The starting design was a 63-residue minibinder that laid two helices across a β-sheet of its target, bacterial 2-C-methyl-D-erythritol 2,4-cyclodiphosphate synthase. All structures and rankings here come from prediction, and none from experiment.

Target sequence: MAEQRIGLGFDVHPLAVEARPLFLGGARFDEVNGLAGHSDGDAVCHALADALLGAAGLGDVGELFPEDDPKTAGIPGLELLSRTVAKVRVKGLAPVSADVTIVAERPAISPRREEIRRHLAAALGVTAERVSVKATRPEGLGLSGDGAACIAIAVVSEP

Starting binder: HDTKEEKEKKKRLRKMAKAYIKVIKEQIEKLKSFRGNGEQIAGAIQRLKDLIAFYNQKIRENP

Structure prediction before any mutation:
């Protein structure tokens, strides 16, 4: 009987002041500026990585990818996520499913939802059916916002 | 001075915090339906409740 473990990740970033690309779940968006942060600012990958680490009892993203560590500074969010999954697998666990909710006024997430879902599923090593990606706009009017947030639930289990 | 820009920034902050709270509450409901380690699930729910309290305080601080 395999025990399932659950973890929660939450990441929020304001928009960057300097011009930089926006990545969410590995998808590049050109219609808005990117998020502030030490990596590529991918709040989706960061939240999901935190959820996986919490589920596996391995700490959090800040411990594994410190901002002041030149070995991990600026790594892409999907790479951070893949390294996290590798750590989970070393512990004898594997991802089972993920449920990701993106909160952003802009950009529109729905047109890119399947792309994000495929990127996350590939990084987790699961089928796309195991990954849920949803989006919510804070105001519901499509007006400009000041950043993005992601909340992620991840399930891991013994293989 | 208290500018139109500062008032608008506070309004956006309150709206974003309310949206975060709504999403967090939805995640609490999802966690309640999970069949698994009850202590781990209760811990996750408590962390989400703490986040709600944090964002409610942000709303109160930025009228």
């Amino acid at each position: 009987m395999a025990e399932q473990r659950i973890g929660l990740g939450f990441d929020v970033h304001p928009l960057a002041v300097e011009a930089r690309p926006l990545f969410l779940g590995g998808a590049r968006f050109d219609e808005v500026n990117g998020l502030a942060g030490h990596s590529d600012g991918d709040a989706v990958c960061h939240a999901l990585a935190d959820a996986l680490l919490g589920a596996a009892g391995l700490g959090d993203v800040g411990e594994l990818f410190p901002e002041d560590d030149p070995k991990t500074a600026g790594i892409p969010g999907l790479e951070l996520l893949s390294r996290t999954v590798a750590k989970v697998r070393v512990k004898g666990l594997a991802p089972v499913s993920a449920d990701v909710t993106i909160v952003a006024e802009r950009p529109a997430i729905s047109p890119r939802r399947e792309e994000i879902r495929r990127h996350l599923a590939a990084a987790l090593g699961v089928t796309a059916e195991r990954v849920s990606v949803k989006a919510t706009r804070p105001e519901g009017l499509g007006l400009s916002g000041d950043g993005a947030a992601c909340i992620a639930i991840a399930v891991v289990s013994e293989p | 001075h208290d500018t139109k820009e500062e008032k608008e920034k506070k309004k956006r902050l309150r709206k974003m915090a309310k949206a975060y709270i709504k999403v967090i509450k939805e995640q609490i409901e999802k966690l309640k339906s999970f069949r698994g380690n009850g202590e781990q699930i209760a811990g996750a729910i408590q962390r989400l409740k703490d986040l709600i309290a944090f964002y409610n305080q942000k709303i109160r601080e930025n009228p």

The binder's first helix ran from the target loop bearing Pro138 and Asp146, over the hydrophobic strand residues Val103, Ile151 and Ile153, to Asp99. Its connecting loop sat by target Glu3 and Ile6, and its second helix covered target Leu8 and Phe10. Each mutant was built on the current lead, the best design up to that point.

Val23Leu ranked lower than the start and was dropped. Binder Val23 had nestled among target Thr101, Val103 and Ile151. The mutant could not be placed reliably on the target, so it is only an inference that the longer leucine crowded this spot on the sheet.

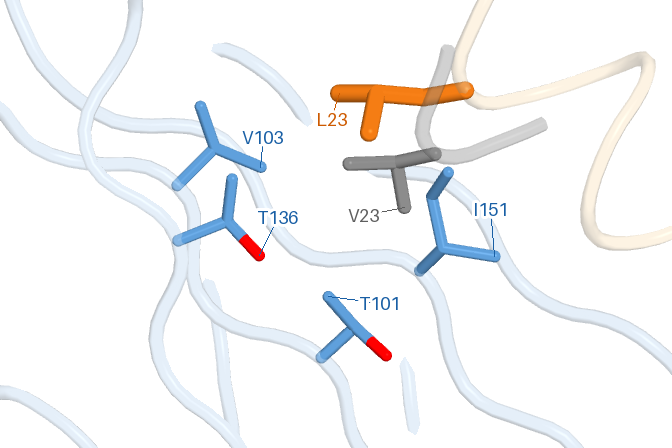
Val23Leu, with the old side chain in gray, the new one in orange, and target Thr101, Val103, Thr136 and Ile151 in blue. The close-ups each come from a single predicted structure, whose polar contacts are dashed; the text counts only contacts that most of the models share.

Lys15Ala with Gln27Lys ranked far higher and became the current lead. Binder Lys27 kept the glutamine's hydrogen bond to target Thr101 and its contact with Ile151, while adding a salt bridge to Asp99 and contact with Ile153. Lysine's long hydrocarbon stem and charged tip plausibly suited this mixed surface, despite target Lys134 nearby. Binder position 15 traded target Glu139 for Pro138. Neither mutation was tested alone.

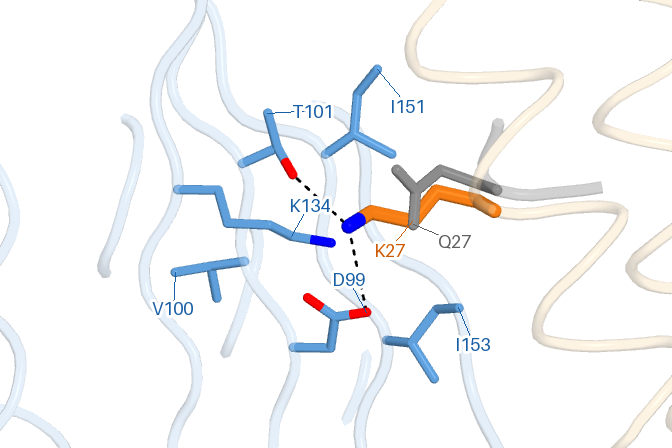
Gln27Lys beside target Asp99, Thr101, Lys134, Ile151 and Ile153.

Phe34Met, in the binder's loop, ranked far higher and was carried forward. The phenylalanine had touched target Gln4, Ile6 and Val155, whereas methionine lay against Ile6 and Ile153. Binder Asn37, Gln40 and Arg47 gained hydrogen bonds to the target backbone, although some packing elsewhere was lost. The flexible side chain may have let the loop and second helix settle more favorably.

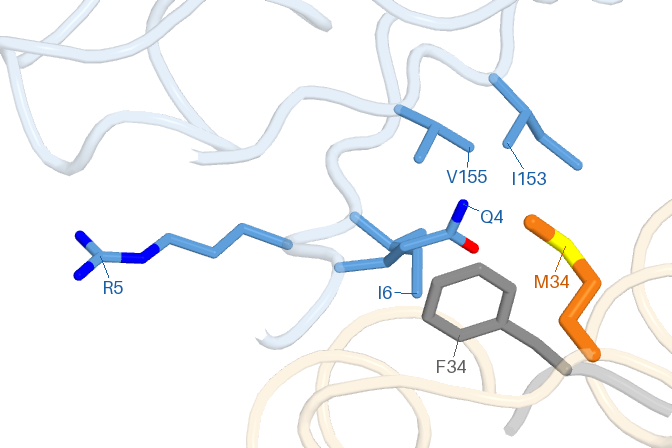
Phe34Met with target Gln4, Ile6, Ile153 and Val155.

Met16Arg gave a mutant that ranked lower than the current lead. This first-helix position left target Pro138 and formed a salt bridge with Asp146. Because binder Arg12 already paired with that aspartate, a second charge may have been poor compensation for nonpolar contact with the proline ring.

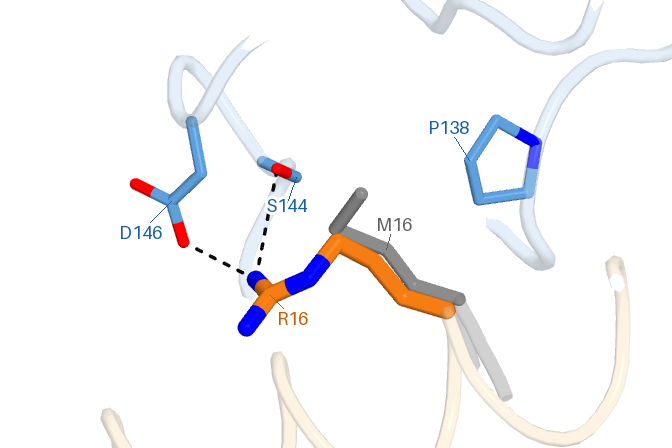
Met16Arg near target Pro138, Ser144 and Asp146.

Together, Arg12Tyr, Tyr20Gln and Ile41Trp ranked far lower. Binder Tyr12 touched target Gly145 and Asp146 but could not keep the salt bridge. Binder Gln20 brought a polar amide against target Ala149 and Ile151, and Trp41 met target Ile6 as the isoleucine had. Binder Met34 lost both its contacts, possibly displaced by the tryptophan, but any of these changes could have contributed.

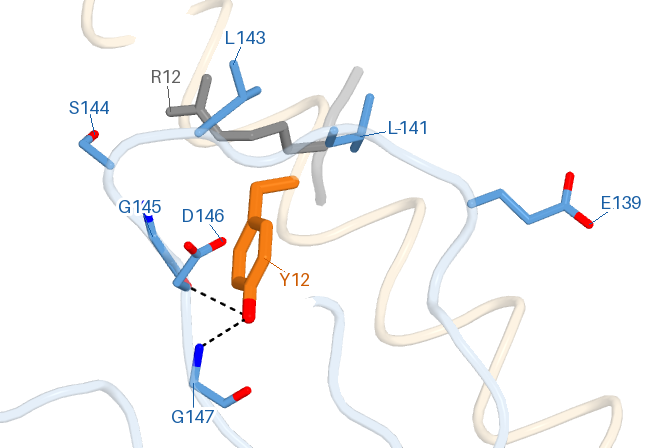
Arg12Tyr against the target loop around Glu139, Gly145 and Asp146.

With Arg47Trp, on the second helix, the design ranked far lower. The arginine had rested on target Leu8 and hydrogen-bonded to its backbone. Tryptophan touched both Leu8 and Phe10 of the target but lost that bond, suggesting that extra hydrophobic contact could not replace a polar anchor on the strand.

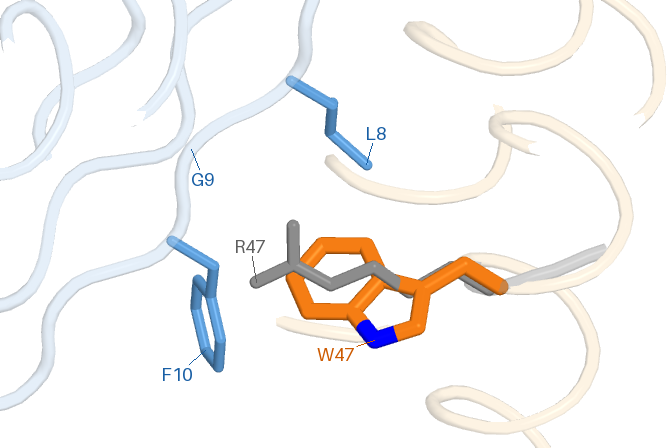
Arg47Trp over target Leu8, Gly9 and Phe10.

The mutant combining Arg12Ile, Leu31Phe and Ala44Lys ranked far lower. In the current lead, binder Arg12 paired with target Asp146, Leu31 leaned on target Ile153, and Ala44 only grazed target Leu8. No dependable complex emerged for the mutant, leaving the lost charge pair and added bulk as possible causes.

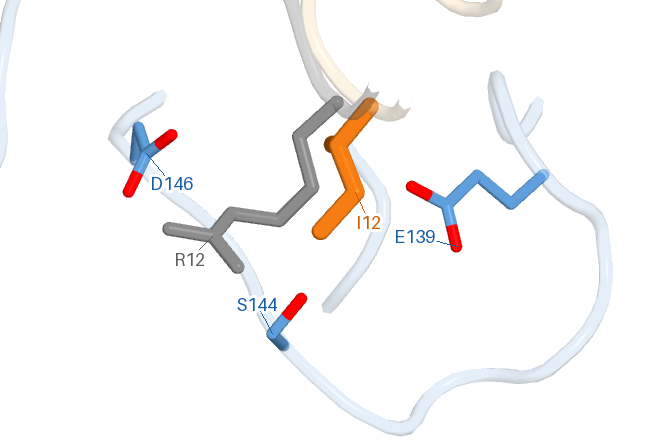
Arg12Ile, overlaid on the earlier design's pose, with target Glu139, Ser144 and Asp146.

Ile24Lys plus Arg47Glu also ranked far lower, and its placement was uncertain. Binder Ile24 had been just within reach of target Ile151, a nonpolar neighbor for a new charge. At binder position 47, a glutamate side chain could not donate arginine's hydrogen bond to the backbone of target Leu8. Either mismatch might explain the drop.

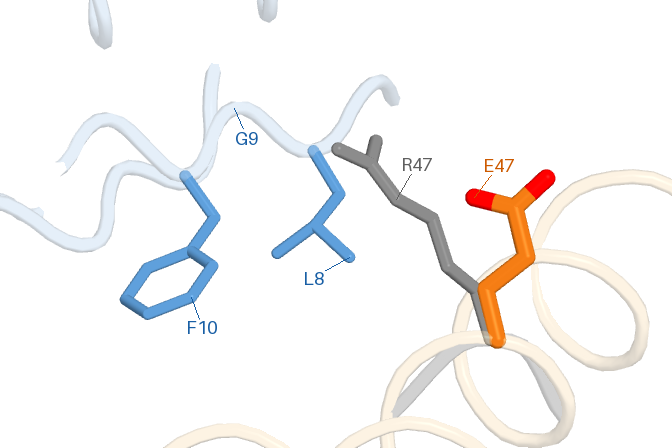
Arg47Glu, superimposed on the earlier design's pose, with target Leu8, Gly9 and Phe10.

Lys30Leu and Arg35Lys left the ranking about level and were not kept. Binder Leu30 still touched target Asp99 and Ile153 without the salt bridge, while loop position 35 remained at the fringe of target Gln4 and Ile6. The charge at position 30 seemed dispensable, perhaps because binder Lys27 still paired with the same aspartate.

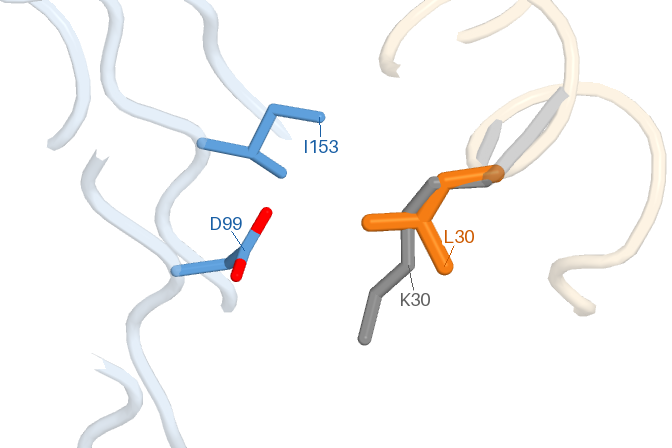
Lys30Leu next to target Asp99 and Ile153.

Pairing Lys27Asn with Met34Trp sent the design far lower in rank. The shorter binder Asn27 stayed on target Ile151 and Ile153 but lost the bonds to Asp99 and Thr101. Binder Trp34 contacted target Gln4, Ile6 and Val155, as phenylalanine once had, and left Ile153. Both mutations removed features of earlier gains, so both may have mattered.

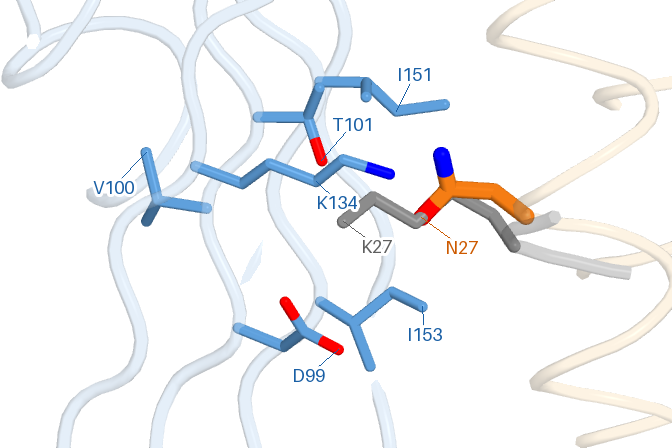
Lys27Asn among target Asp99, Thr101, Lys134, Ile151 and Ile153.

Ala15Lys with Met16Arg ranked lower. In this comparison, binder position 15 touched target Glu139 with either side chain. Binder Arg16 again formed a salt bridge to target Asp146, this time retaining Pro138. Losing the proline therefore could not explain both Arg16 mutants, and a nonpolar residue may simply fit better beside binder Arg12.

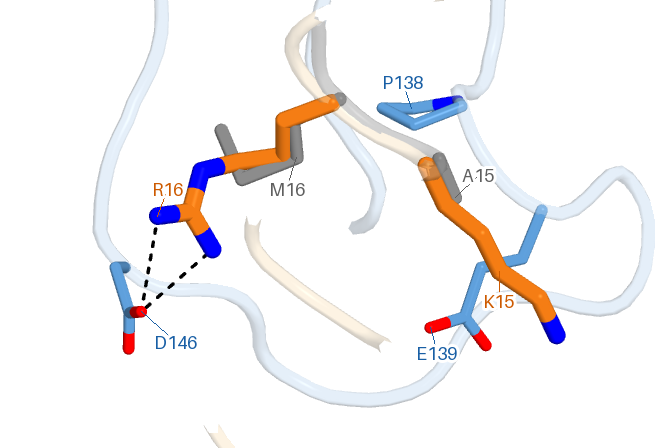
Met16Arg and Ala15Lys with target Pro138, Glu139 and Asp146.

The Lys27Tyr and Lys30Gly mutant ranked far lower. Binder Tyr27 hydrogen-bonded to target Asp99 and Thr101 and covered Ile151 and Ile153, while Gly30 made no lasting contact. Neither salt bridge to target Asp99 survived. Neutral hydrogen bonds may have been an inadequate substitute, and glycine may also have loosened the helix.

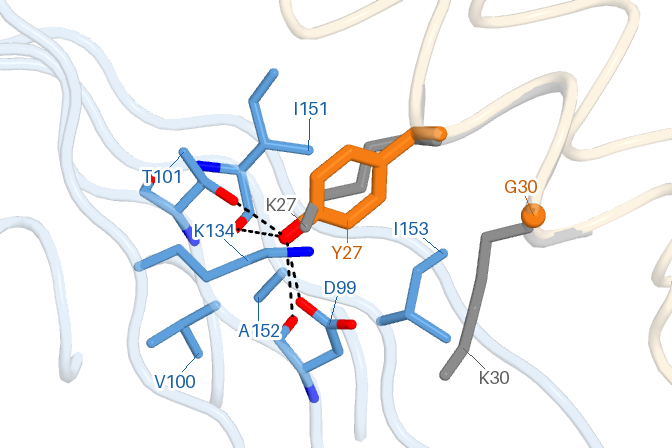
Lys27Tyr and Lys30Gly facing target Asp99, Thr101, Ile151 and Ile153.

Tyr20Ile, Ile24Met and Leu51Tyr together ranked higher, and all three entered the current lead. Binder position 20 kept target Ala149 and exchanged Val103 for Phe10. Binder Met24 reached target Phe10 and Ile151, where isoleucine had only brushed the latter, and Tyr51 maintained leucine's contact with target Phe10. Enclosing that aromatic ring from both helices probably helped, though no single mutation can take the credit.

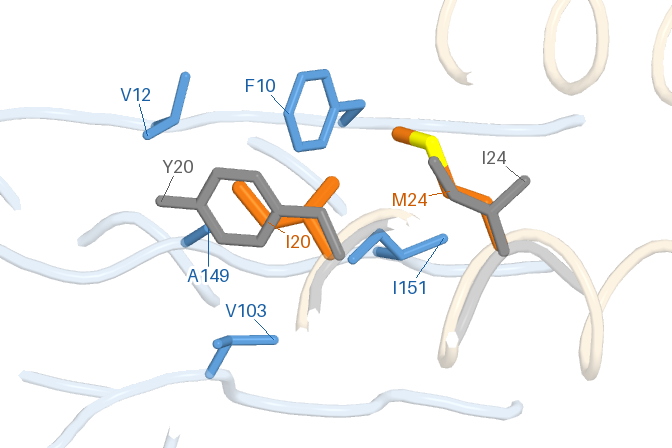
Tyr20Ile and Ile24Met with target Phe10, Val103, Ala149 and Ile151.

Asn37Ser ranked about the same as the new lead, which stayed in place. In the binder's loop, serine preserved the backbone-to-backbone hydrogen bond with target Gln4. It gave up asparagine's packing against target Glu3 but bonded to that residue through its own backbone, suggesting that the main chain did much of the work here.

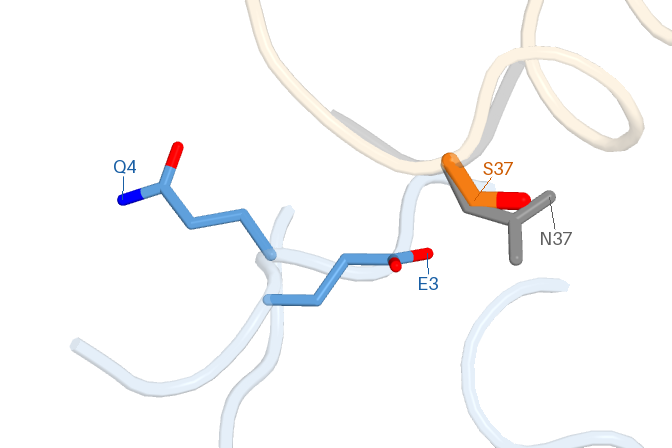
Asn37Ser alongside target Glu3 and Gln4.

Combining Lys27Ile, Lys30Met and Met34Ile produced a mutant that ranked far lower. Binder Ile27 held on to target Ile151 and Ile153, but the hydrogen bond to Thr101 and both salt bridges to Asp99 disappeared. Binder Met30 and Ile34 merely skimmed target Ile153 and Ile6, respectively. This fit a need for positive charge by the aspartate, although the loop's reduced contact could also have counted.

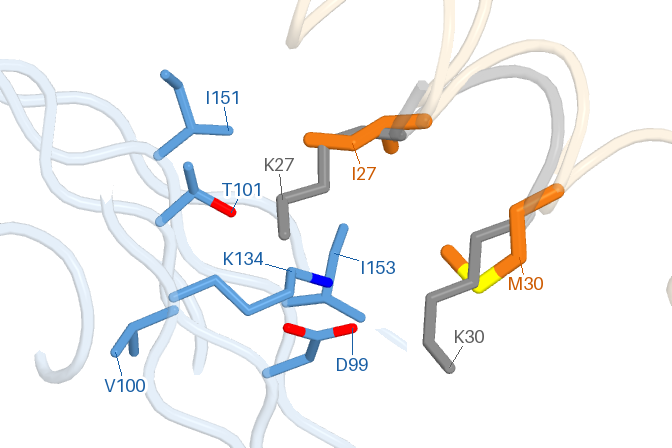
Lys27Ile and Lys30Met opposite target Asp99, Thr101, Ile151 and Ile153.

Asn37Tyr ranked lower. The tyrosine hydrogen-bonded to target Gln4 and lay against Gln4 and Ile6, but lost asparagine's Glu3 contacts and backbone pairing. Binder Met34 also came away from target Ile6 and Ile153, and binder Gln40 lost its bond to the backbone of target Ala55. The large ring probably disturbed the seating of the loop.

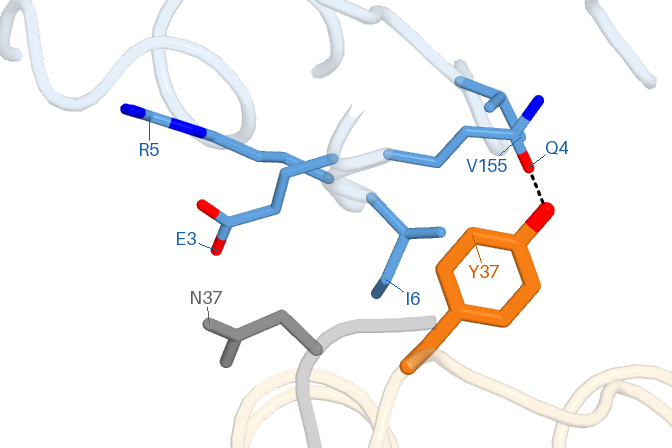
Asn37Tyr near target Glu3, Gln4, Ile6 and Val155.

The best design overall carried Lys15Ala, Tyr20Ile, Ile24Met, Gln27Lys, Phe34Met and Leu51Tyr. It ranked far higher than the start, and its interface was predicted with confidence.

Final binder: HDTKEEKEKKKRLRAMAKAIIKVMKEKIEKLKSMRGNGEQIAGAIQRLKDYIAFYNQKIRENP

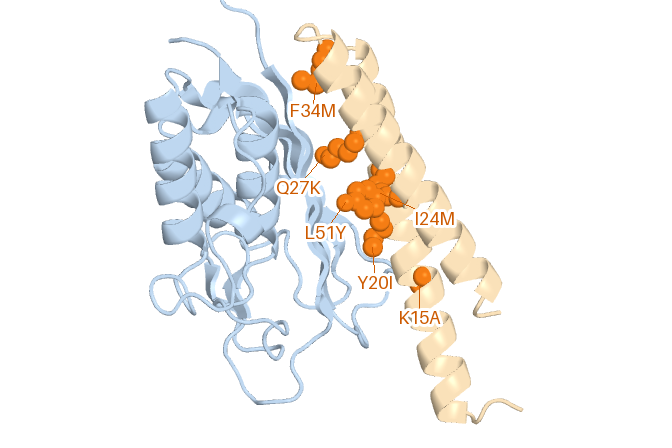
The final complex, with the target in pale blue, the binder in pale orange and side chains that differ from the start as orange spheres.

For this target, the predictions favor a hydrophobic binder face held by a few polar anchors. Binder Ile20, Met24, Tyr51 and Tyr55 surrounded target Phe10, while compact Val23, Leu31 and flexible Met34 covered the sheet from target Ile151 to Ile6. Methionine was preferred to arginine at binder position 16, by target Pro138. The best-supported anchors were a long, positive side chain at binder position 27, reaching target Asp99 and Thr101, and binder Arg47, donating a hydrogen bond to the backbone of target Leu8. Binder Arg12 paired with target Asp146, though its role was never isolated. Binder position 37 accepted asparagine or serine, and position 30 tolerated leucine while Lys27 remained.

The predictions disfavor leaving target Asp99 without a positive partner, lengthening binder Val23 to leucine, and putting bulky aromatics at binder positions 34, 37 or 47, where the new contacts came at the cost of existing ones.